# Minibinder variants against a bacterial helix-turn-helix regulator

The starting design is an 80-residue minibinder with two helices, and modelling finds no reliable placement for it on its target, a bacterial helix-turn-helix transcriptional regulator. All structures and binding effects here are computed, not measured.

Target sequence: MSTPLTDTRQAAAPTPGAEPQPEQVFERAAEVFRLMSAPMRLKIISALCQTEKNVGELLHDVPTTQPNMSQHLNTLYKAGVVGRRREGVQIYYHIADERVAALCRAVCTQIAIDDAH

Starting binder sequence: SILQLEIASTRSWMGITKNFIGKLARIIARLEREIAASTDGEANAKRRRDLKLMKDFYTDSRPGLREFEAELRRLLREAA

Predicted starting complex, target first:
């Protein structure tokens, strides 16, 4: 079965008058915040804001090991924050959820602004 | 309507992005003036590091704003 956070209830596709699902909204929001709780993932999102990049280009911008980069990219991909396309032997990643990217930038930008004072 | 809510949401995300672009532009201009006005090498080195970071955030925000603008145009055409 689908996880509760991605599941429109099977029986509730949807019955008129079915109960509101406010708990699902908060659970999905919490999942987004957990995704952003890794500094490495925030750096990757920032590196992808300008243009799509392959793993080599990302490693140049965000130094880490290739396996660690690939793990974080997969986490972001499965969550729908980044997409990817294959071009020959290269896989290029891009931002797929501009709302999550905008949230990350806003938080990071405000912190950087505050720290520069 | 649901379409009107999507328009309002997109405008809200655009507004957040524009606000930070404006703040970044002002801080960039301030740092550039301070660098030009000072001969303190150590202080200017810090200012230049901060300036690079602010410019990077400024530049990174612009493609996202263009995406929100494109989405808003699409939604407004659908609503017409």
């Amino acid at each position: 079965m689908s996880t509760p956070l991605t599941d429109t209830r099977q029986a509730a596709a949807p019955t008129p008058g079915a109960e509101p699902q406010p708990e699902q909204v908060f659970e999905r929001a919490a999942e987004v915040f957990r995704l952003m709780s890794a500094p490495m993932r925030l750096k990757i999102i920032s590196a992808l804001c300008q243009t799509e990049k392959n793993v080599g280009e990302l490693l140049h911008d965000v130094p880490t090991t290739q396996p660690n980069m690939s793990q974080h990219l997969n986490t972001l991909y499965k969550a729908g924050v980044v997409g990817r396309r294959r071009e020959g032997v290269q896989i290029y990643y891009h931002i797929a959820d501009e709302r999550v990217a905008a949230l990350c930038r806003a938080v990071c930008t405000q912190i950087a602004i505050d720290d520069a004072h | 309507s649901i379409l009107q809510l999507e328009i309002a949401s997109t405008r809200s995300w655009m507004g957040i992005t524009k606000n930070f672009i404006g703040k970044l532009a002002r801080i960039i201009a301030r740092l550039e003036r301070e660098i030009a006005a000072s001969t303190d090498g150590e202080a200017n080195a810090k200012r230049r590091r901060d300036l690079k970071l602010m410019k990077d955030f400024y530049t990174d925000s612009r493609p996202g704003l263009r995406e929100f603008e494109a989405e808003l145009r699409r939604l407004l055409r659908e609503a017409a």

Each variant carries binder mutations and is compared with the baseline, the best design up to that point.

## Phenylalanine 57 to valine

Mutating phenylalanine 57 to valine reduces predicted binding. The second helix trades an aromatic ring for a smaller, branched side chain, but neither design docks reliably, so contacts cannot explain the result.

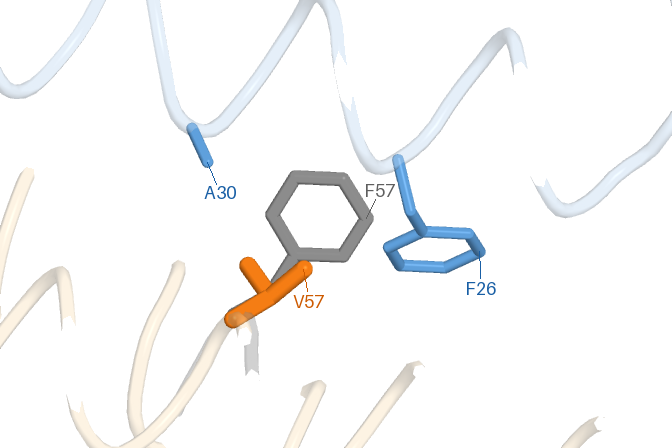
Phenylalanine 57 (gray) to valine (orange) near target Phe26 and Ala30 (blue), with the old binder overlaid on the new pose. In every panel, a dashed line is a polar contact in that particular model; some don't hold up in repeat predictions, and the text doesn't count them.

## Aspartate 60 to threonine and glycine 64 to lysine

Together, aspartate 60 to threonine and glycine 64 to lysine rank worse than the start. The second helix becomes more positive, but its placement remains uncertain and the two effects cannot be separated.

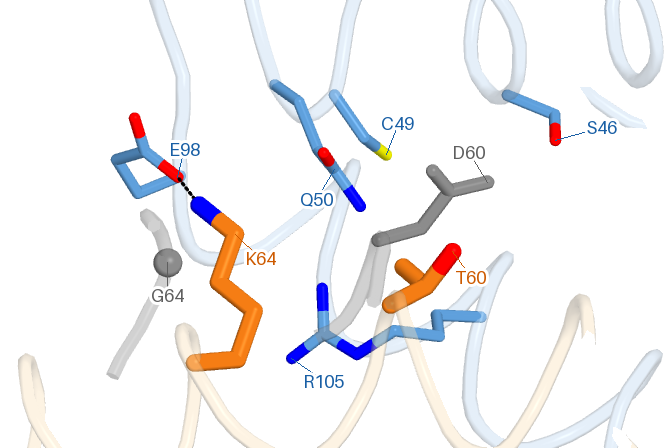
Aspartate 60 to threonine and glycine 64 to lysine, with target Ser46, Cys49, Gln50, Glu98 and Arg105.

## Methionine 54 to glycine

The calculation disfavors methionine 54 to glycine. Glycine removes a hydrophobic side chain and may loosen the second helix, though there is no dependable pose to check this against.

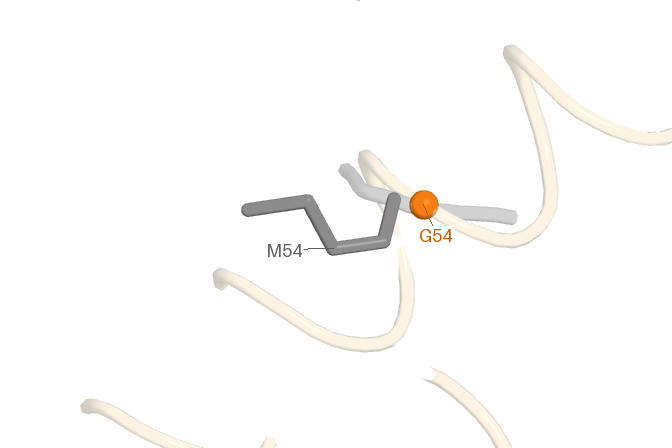
Methionine 54 to glycine, with the old binder overlaid on the new pose.

## Leucine 24 to methionine

Predicted affinity falls with leucine 24 to methionine, in the first helix. The binding mode is still unresolved, leaving the cause unclear, and the start remains the baseline.

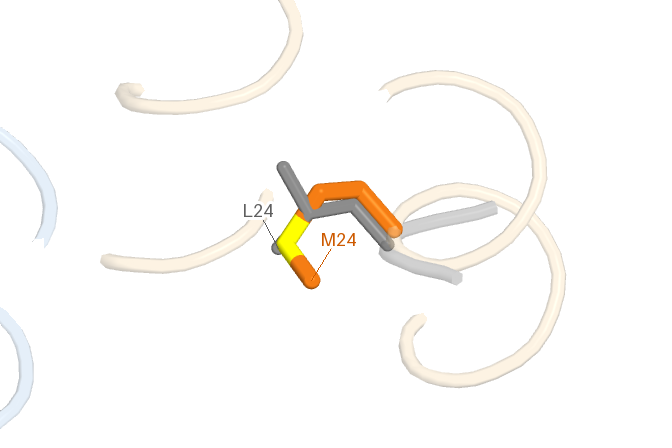
Leucine 24 to methionine, with the old binder superposed on the new pose.

## Aspartate 60 to glycine and glutamate 67 to arginine

Combining aspartate 60 to glycine with glutamate 67 to arginine improves predicted binding, and both are carried forward. The binder now adopts a defined pose. On its second helix, Gly60 grazes target Cys49, Gln50 and Arg105, while Arg67 lies against target Glu98 and forms a salt bridge with it. Extra room and complementary charge could both help, but this variant does not distinguish them.

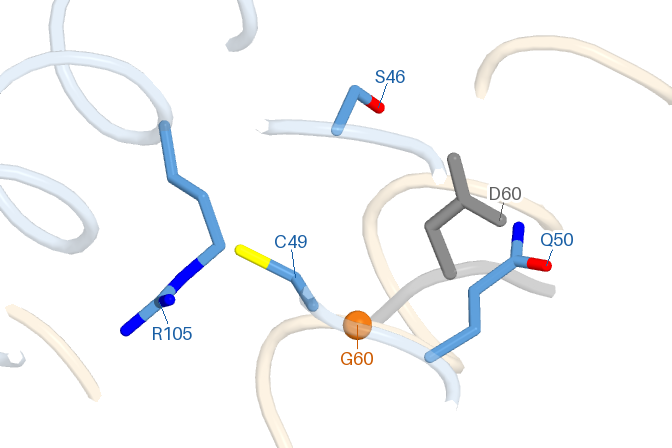
Aspartate 60 to glycine, with target Ser46, Cys49, Gln50 and Arg105.

## Threonine 59 to isoleucine and phenylalanine 68 to valine

The variant with threonine 59 to isoleucine and phenylalanine 68 to valine ranks far worse. In the baseline's second helix, Thr59 only brushes target Cys49 and Gln50, whereas Phe68 rests on target Glu98, Arg99 and Ala102. With both mutated, the defined pose is lost. The missing ring is a plausible cause, but either mutation may contribute.

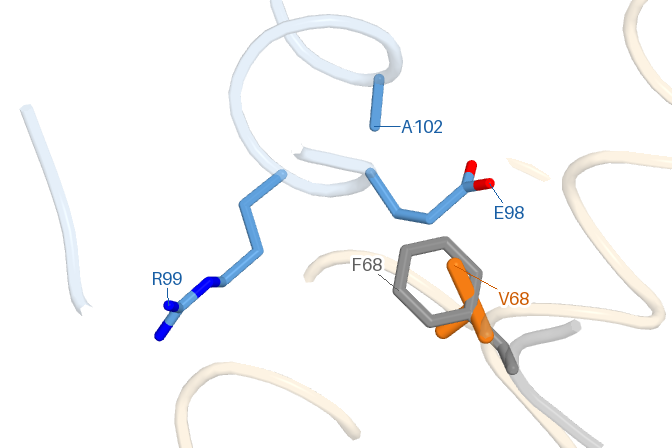
Phenylalanine 68 to valine, with target Glu98, Arg99 and Ala102.

## Proline 63 to asparagine

Proline 63 to asparagine raises predicted affinity and joins the baseline. Proline scarcely reaches target Cys49 and Gln50, while asparagine hydrogen-bonds to their backbone. Nearby, binder Asp56 exchanges its hydrogen bond to target Gln50 for packing. The gain probably reflects the amide's ability to donate hydrogen bonds, and removing proline may also relax the second helix.

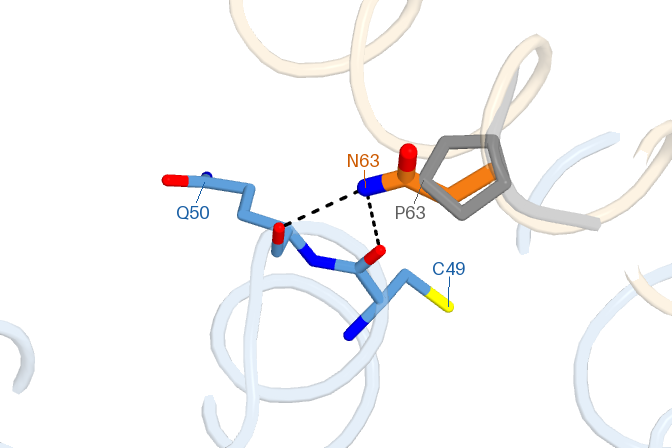
Proline 63 to asparagine, with target Cys49 and Gln50.

## Aspartate 56 to glutamate

Aspartate 56 to glutamate leaves predicted binding essentially unchanged and is not kept. Both acids lie against target Gln50, so the extra length seems to add little. Binder Arg67 is no longer close to the like charge of target Arg105, with no evident benefit.

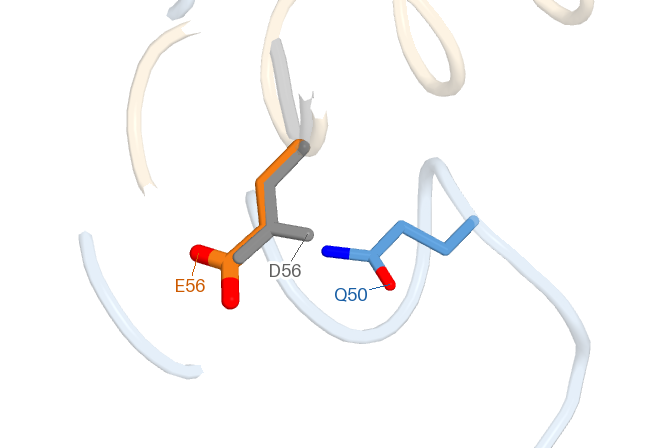
Aspartate 56 to glutamate beside target Gln50.

## Glycine 60 to aspartate

Predicted affinity falls sharply with glycine 60 to aspartate. The aspartate hydrogen-bonds to target Ser46 and presses on Cys49. Elsewhere, binder Leu24 gains contact with target Ile113, and binder Asp56 loses its packing against target Gln50. Despite the added contacts, a larger, charged group apparently fits poorly where glycine lets the helix approach closely. Gly60 stays, and this variant shows that it matters in its own right.

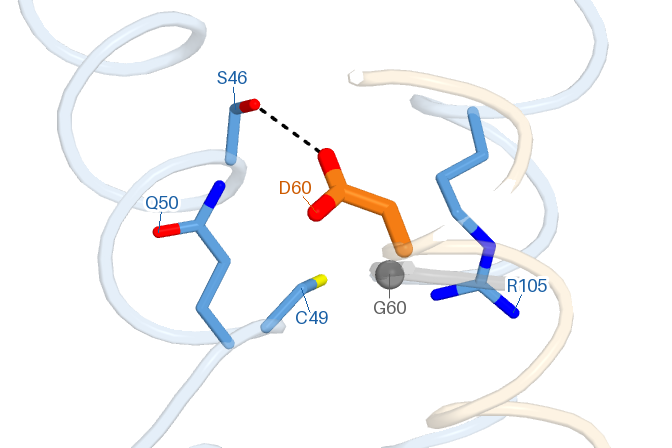
Glycine 60 to aspartate, with target Ser46, Cys49, Gln50 and Arg105.

## Phenylalanine 20 to threonine

The calculation favors phenylalanine 20 to threonine, which enters the baseline. From the first helix, the ring spans target Ala106, Thr109, Gln110 and Ile113, whereas threonine meets only Thr109. However, new hydrogen bonds link binder Lys23 to target Gln110 and binder Ser61 to target Arg105. Binder Arg67 also moves clear of that arginine, while binder Phe57 leaves target Ala112. The smaller residue may let the helices settle into a better polar fit.

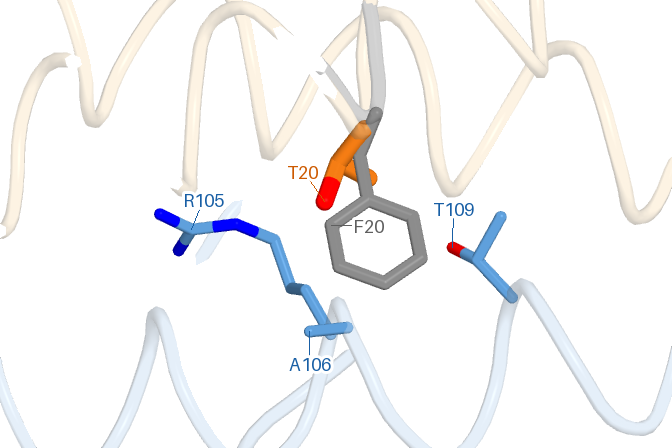
Phenylalanine 20 to threonine near target Arg105, Ala106 and Thr109, with the old binder overlaid on the new pose.

## Isoleucine 27 to alanine

Isoleucine 27 to alanine ranks better and is carried forward. Either side chain contacts target Ile113 from the first helix. Binder Lys23 gives up its own contact with Ile113, and binder Arg30 gains a hydrogen bond to target His117. A methyl group seems sufficient here, and less bulk may bring Arg30 within reach of its partner.

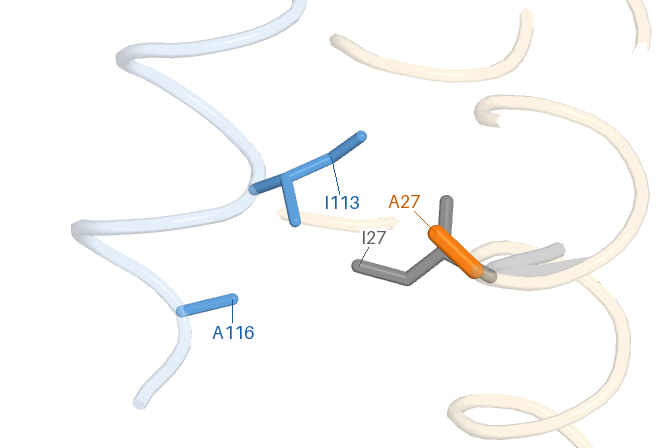
Isoleucine 27 to alanine, with target Ile113 and Ala116.

## Phenylalanine 68 to valine

On its own, phenylalanine 68 to valine reduces predicted binding. Valine still meets target Glu98 but misses Arg99 and Ala102, suggesting that this patch needs the ring's breadth. The drop is smaller than when position 59 changes too, although the baselines differ.

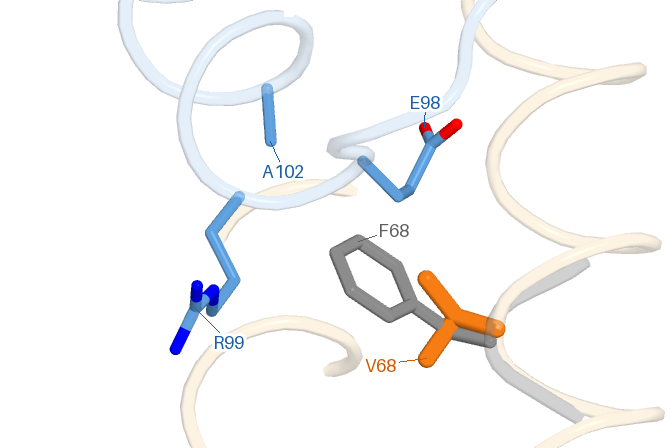
Phenylalanine 68 to valine beside target Glu98, Arg99 and Ala102.

## Threonine 10 to valine

With threonine 10 to valine, the design ranks about the same, so Thr10 stays. Threonine has no lasting contact with the target, and the similarly sized valine only skims target Arg99. This first-helix position appears peripheral.

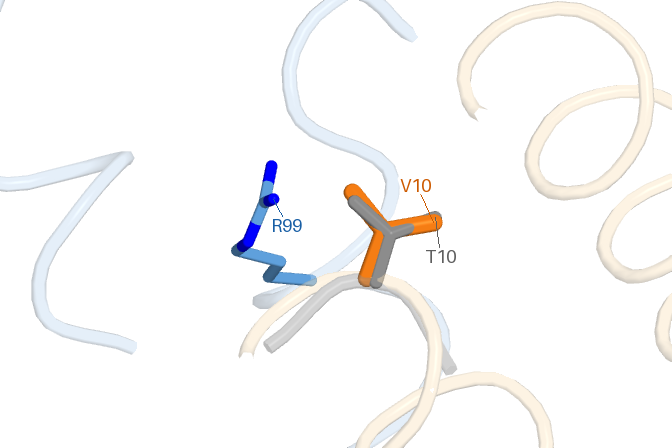
Threonine 10 to valine near target Arg99.

## Serine 9 to tyrosine and leucine 24 to threonine

Serine 9 to tyrosine plus leucine 24 to threonine is strongly disfavored by the calculation. Tyrosine loses serine's faint contact with target Arg99, while position 24 stays against target Thr109.

Other first-helix contacts rearrange: Trp13 moves from target Leu103 to Leu5, Lys23 replaces Ala27 against target Ile113, and Arg30 loses its hydrogen bond to target His117. Binder Asp56 gains a backbone hydrogen bond with target Gln50. The first helix may be seated less well, but neither mutation can be singled out.

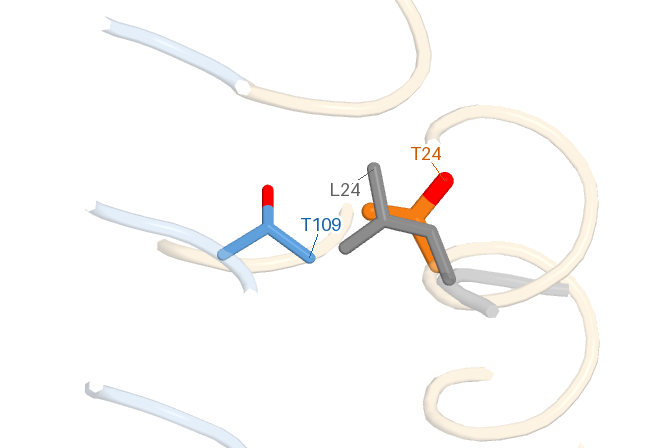
Leucine 24 to threonine beside target Thr109.

## Tryptophan 13 to valine

Changing tryptophan 13 to valine greatly reduces predicted binding. The indole extends from the first helix over target Arg99, Ala102 and Leu103, while valine makes only glancing contact with the first two. Hydrophobic character alone seems insufficient without tryptophan's reach and area.

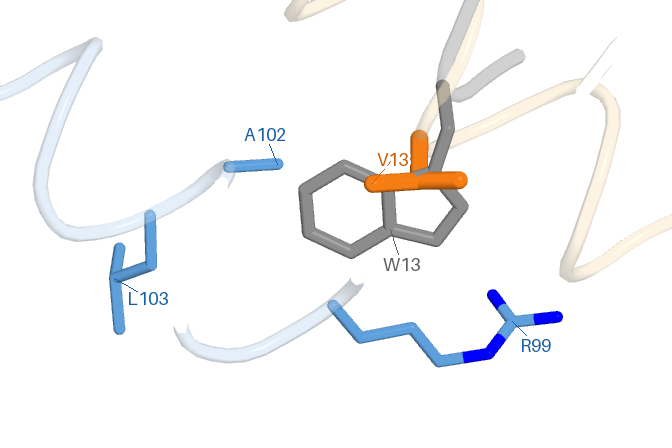
Tryptophan 13 to valine, with target Arg99, Ala102 and Leu103.

## Lysine 23 to tyrosine

Lysine 23 to tyrosine ranks worse than the baseline. A hydrogen bond to target Gln110 gives way to ring packing against target Ile113. The flexible donor apparently suits this spot better than aromatic bulk does.

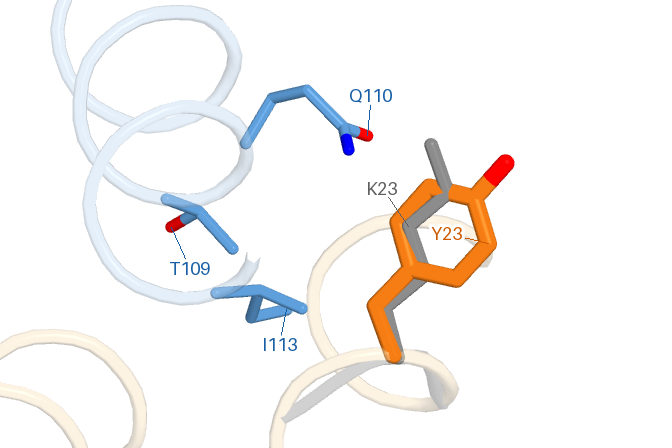
Lysine 23 to tyrosine, with target Thr109, Gln110 and Ile113.

## Arginine 30 to alanine

Predicted binding is about unchanged by arginine 30 to alanine, and the baseline keeps arginine. Alanine loses both the hydrogen bond and the packing with His117, the target's terminal residue. Those contacts seem dispensable, so they probably do not explain the gain from binder Ala27.

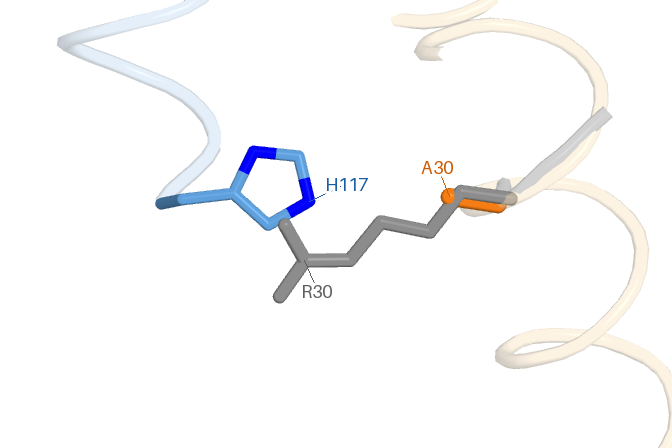
Arginine 30 to alanine near target His117.

## Arginine 30 to tyrosine

With arginine 30 to tyrosine, predicted affinity falls steeply. The binder can no longer be placed reliably. Since alanine is tolerated, losing contact with target His117 is an unlikely cause. The rigid ring may instead obstruct docking, though no contacts are available to confirm this.

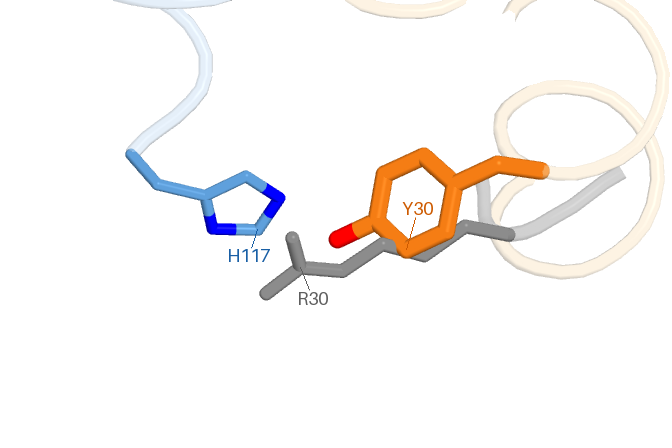
Arginine 30 to tyrosine near target His117, with the variant overlaid on the earlier design's pose.

## The best design and what the target wants

The best design is the baseline reached with isoleucine 27 to alanine. It also carries phenylalanine 20 to threonine, aspartate 60 to glycine, proline 63 to asparagine and glutamate 67 to arginine. It ranks far better than the start, and its interface is predicted with confidence.

Final binder sequence: SILQLEIASTRSWMGITKNTIGKLARAIARLEREIAASTDGEANAKRRRDLKLMKDFYTGSRNGLRRFEAELRRLLREAA

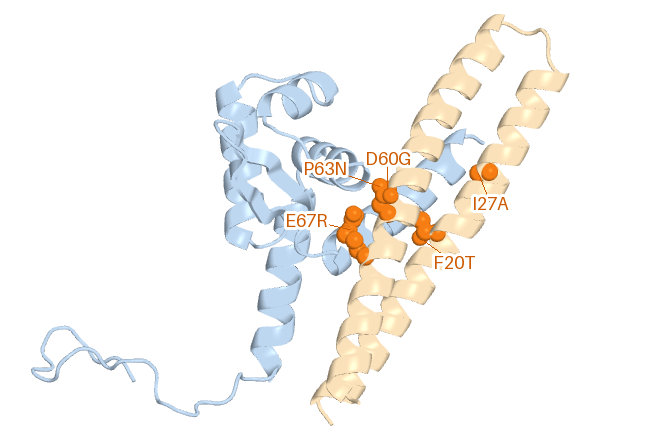
The final complex, with the target pale blue, the binder pale orange and side chains that differ from the start as orange spheres.

The predictions favor large aromatics at binder positions 13 and 68, covering the target patch formed by Glu98, Arg99, Ala102 and Leu103. Opposite target Thr109 and Ile113, they favor the smaller Thr20 and Ala27. Binder Leu24, Met54 and Phe57 provide hydrophobic packing along the same target helix, although their single mutations are compared only in designs without a settled pose.

Near target Cys49 and Gln50, the preferred binder residues are glycine at 60 and an asparagine at 63 that hydrogen-bonds to the target backbone. A flexible donor at 23 suits target Gln110. Binder Arg67 pairs with target Glu98, and binder Ser61 with target Arg105, but neither contribution is isolated.

Binder positions 10 and 56 tolerate conservative mutations, and position 30 tolerates alanine. The calculations argue against shrinking Trp13 or Phe68, placing aspartate at 60, or introducing tyrosine at 23 or 30.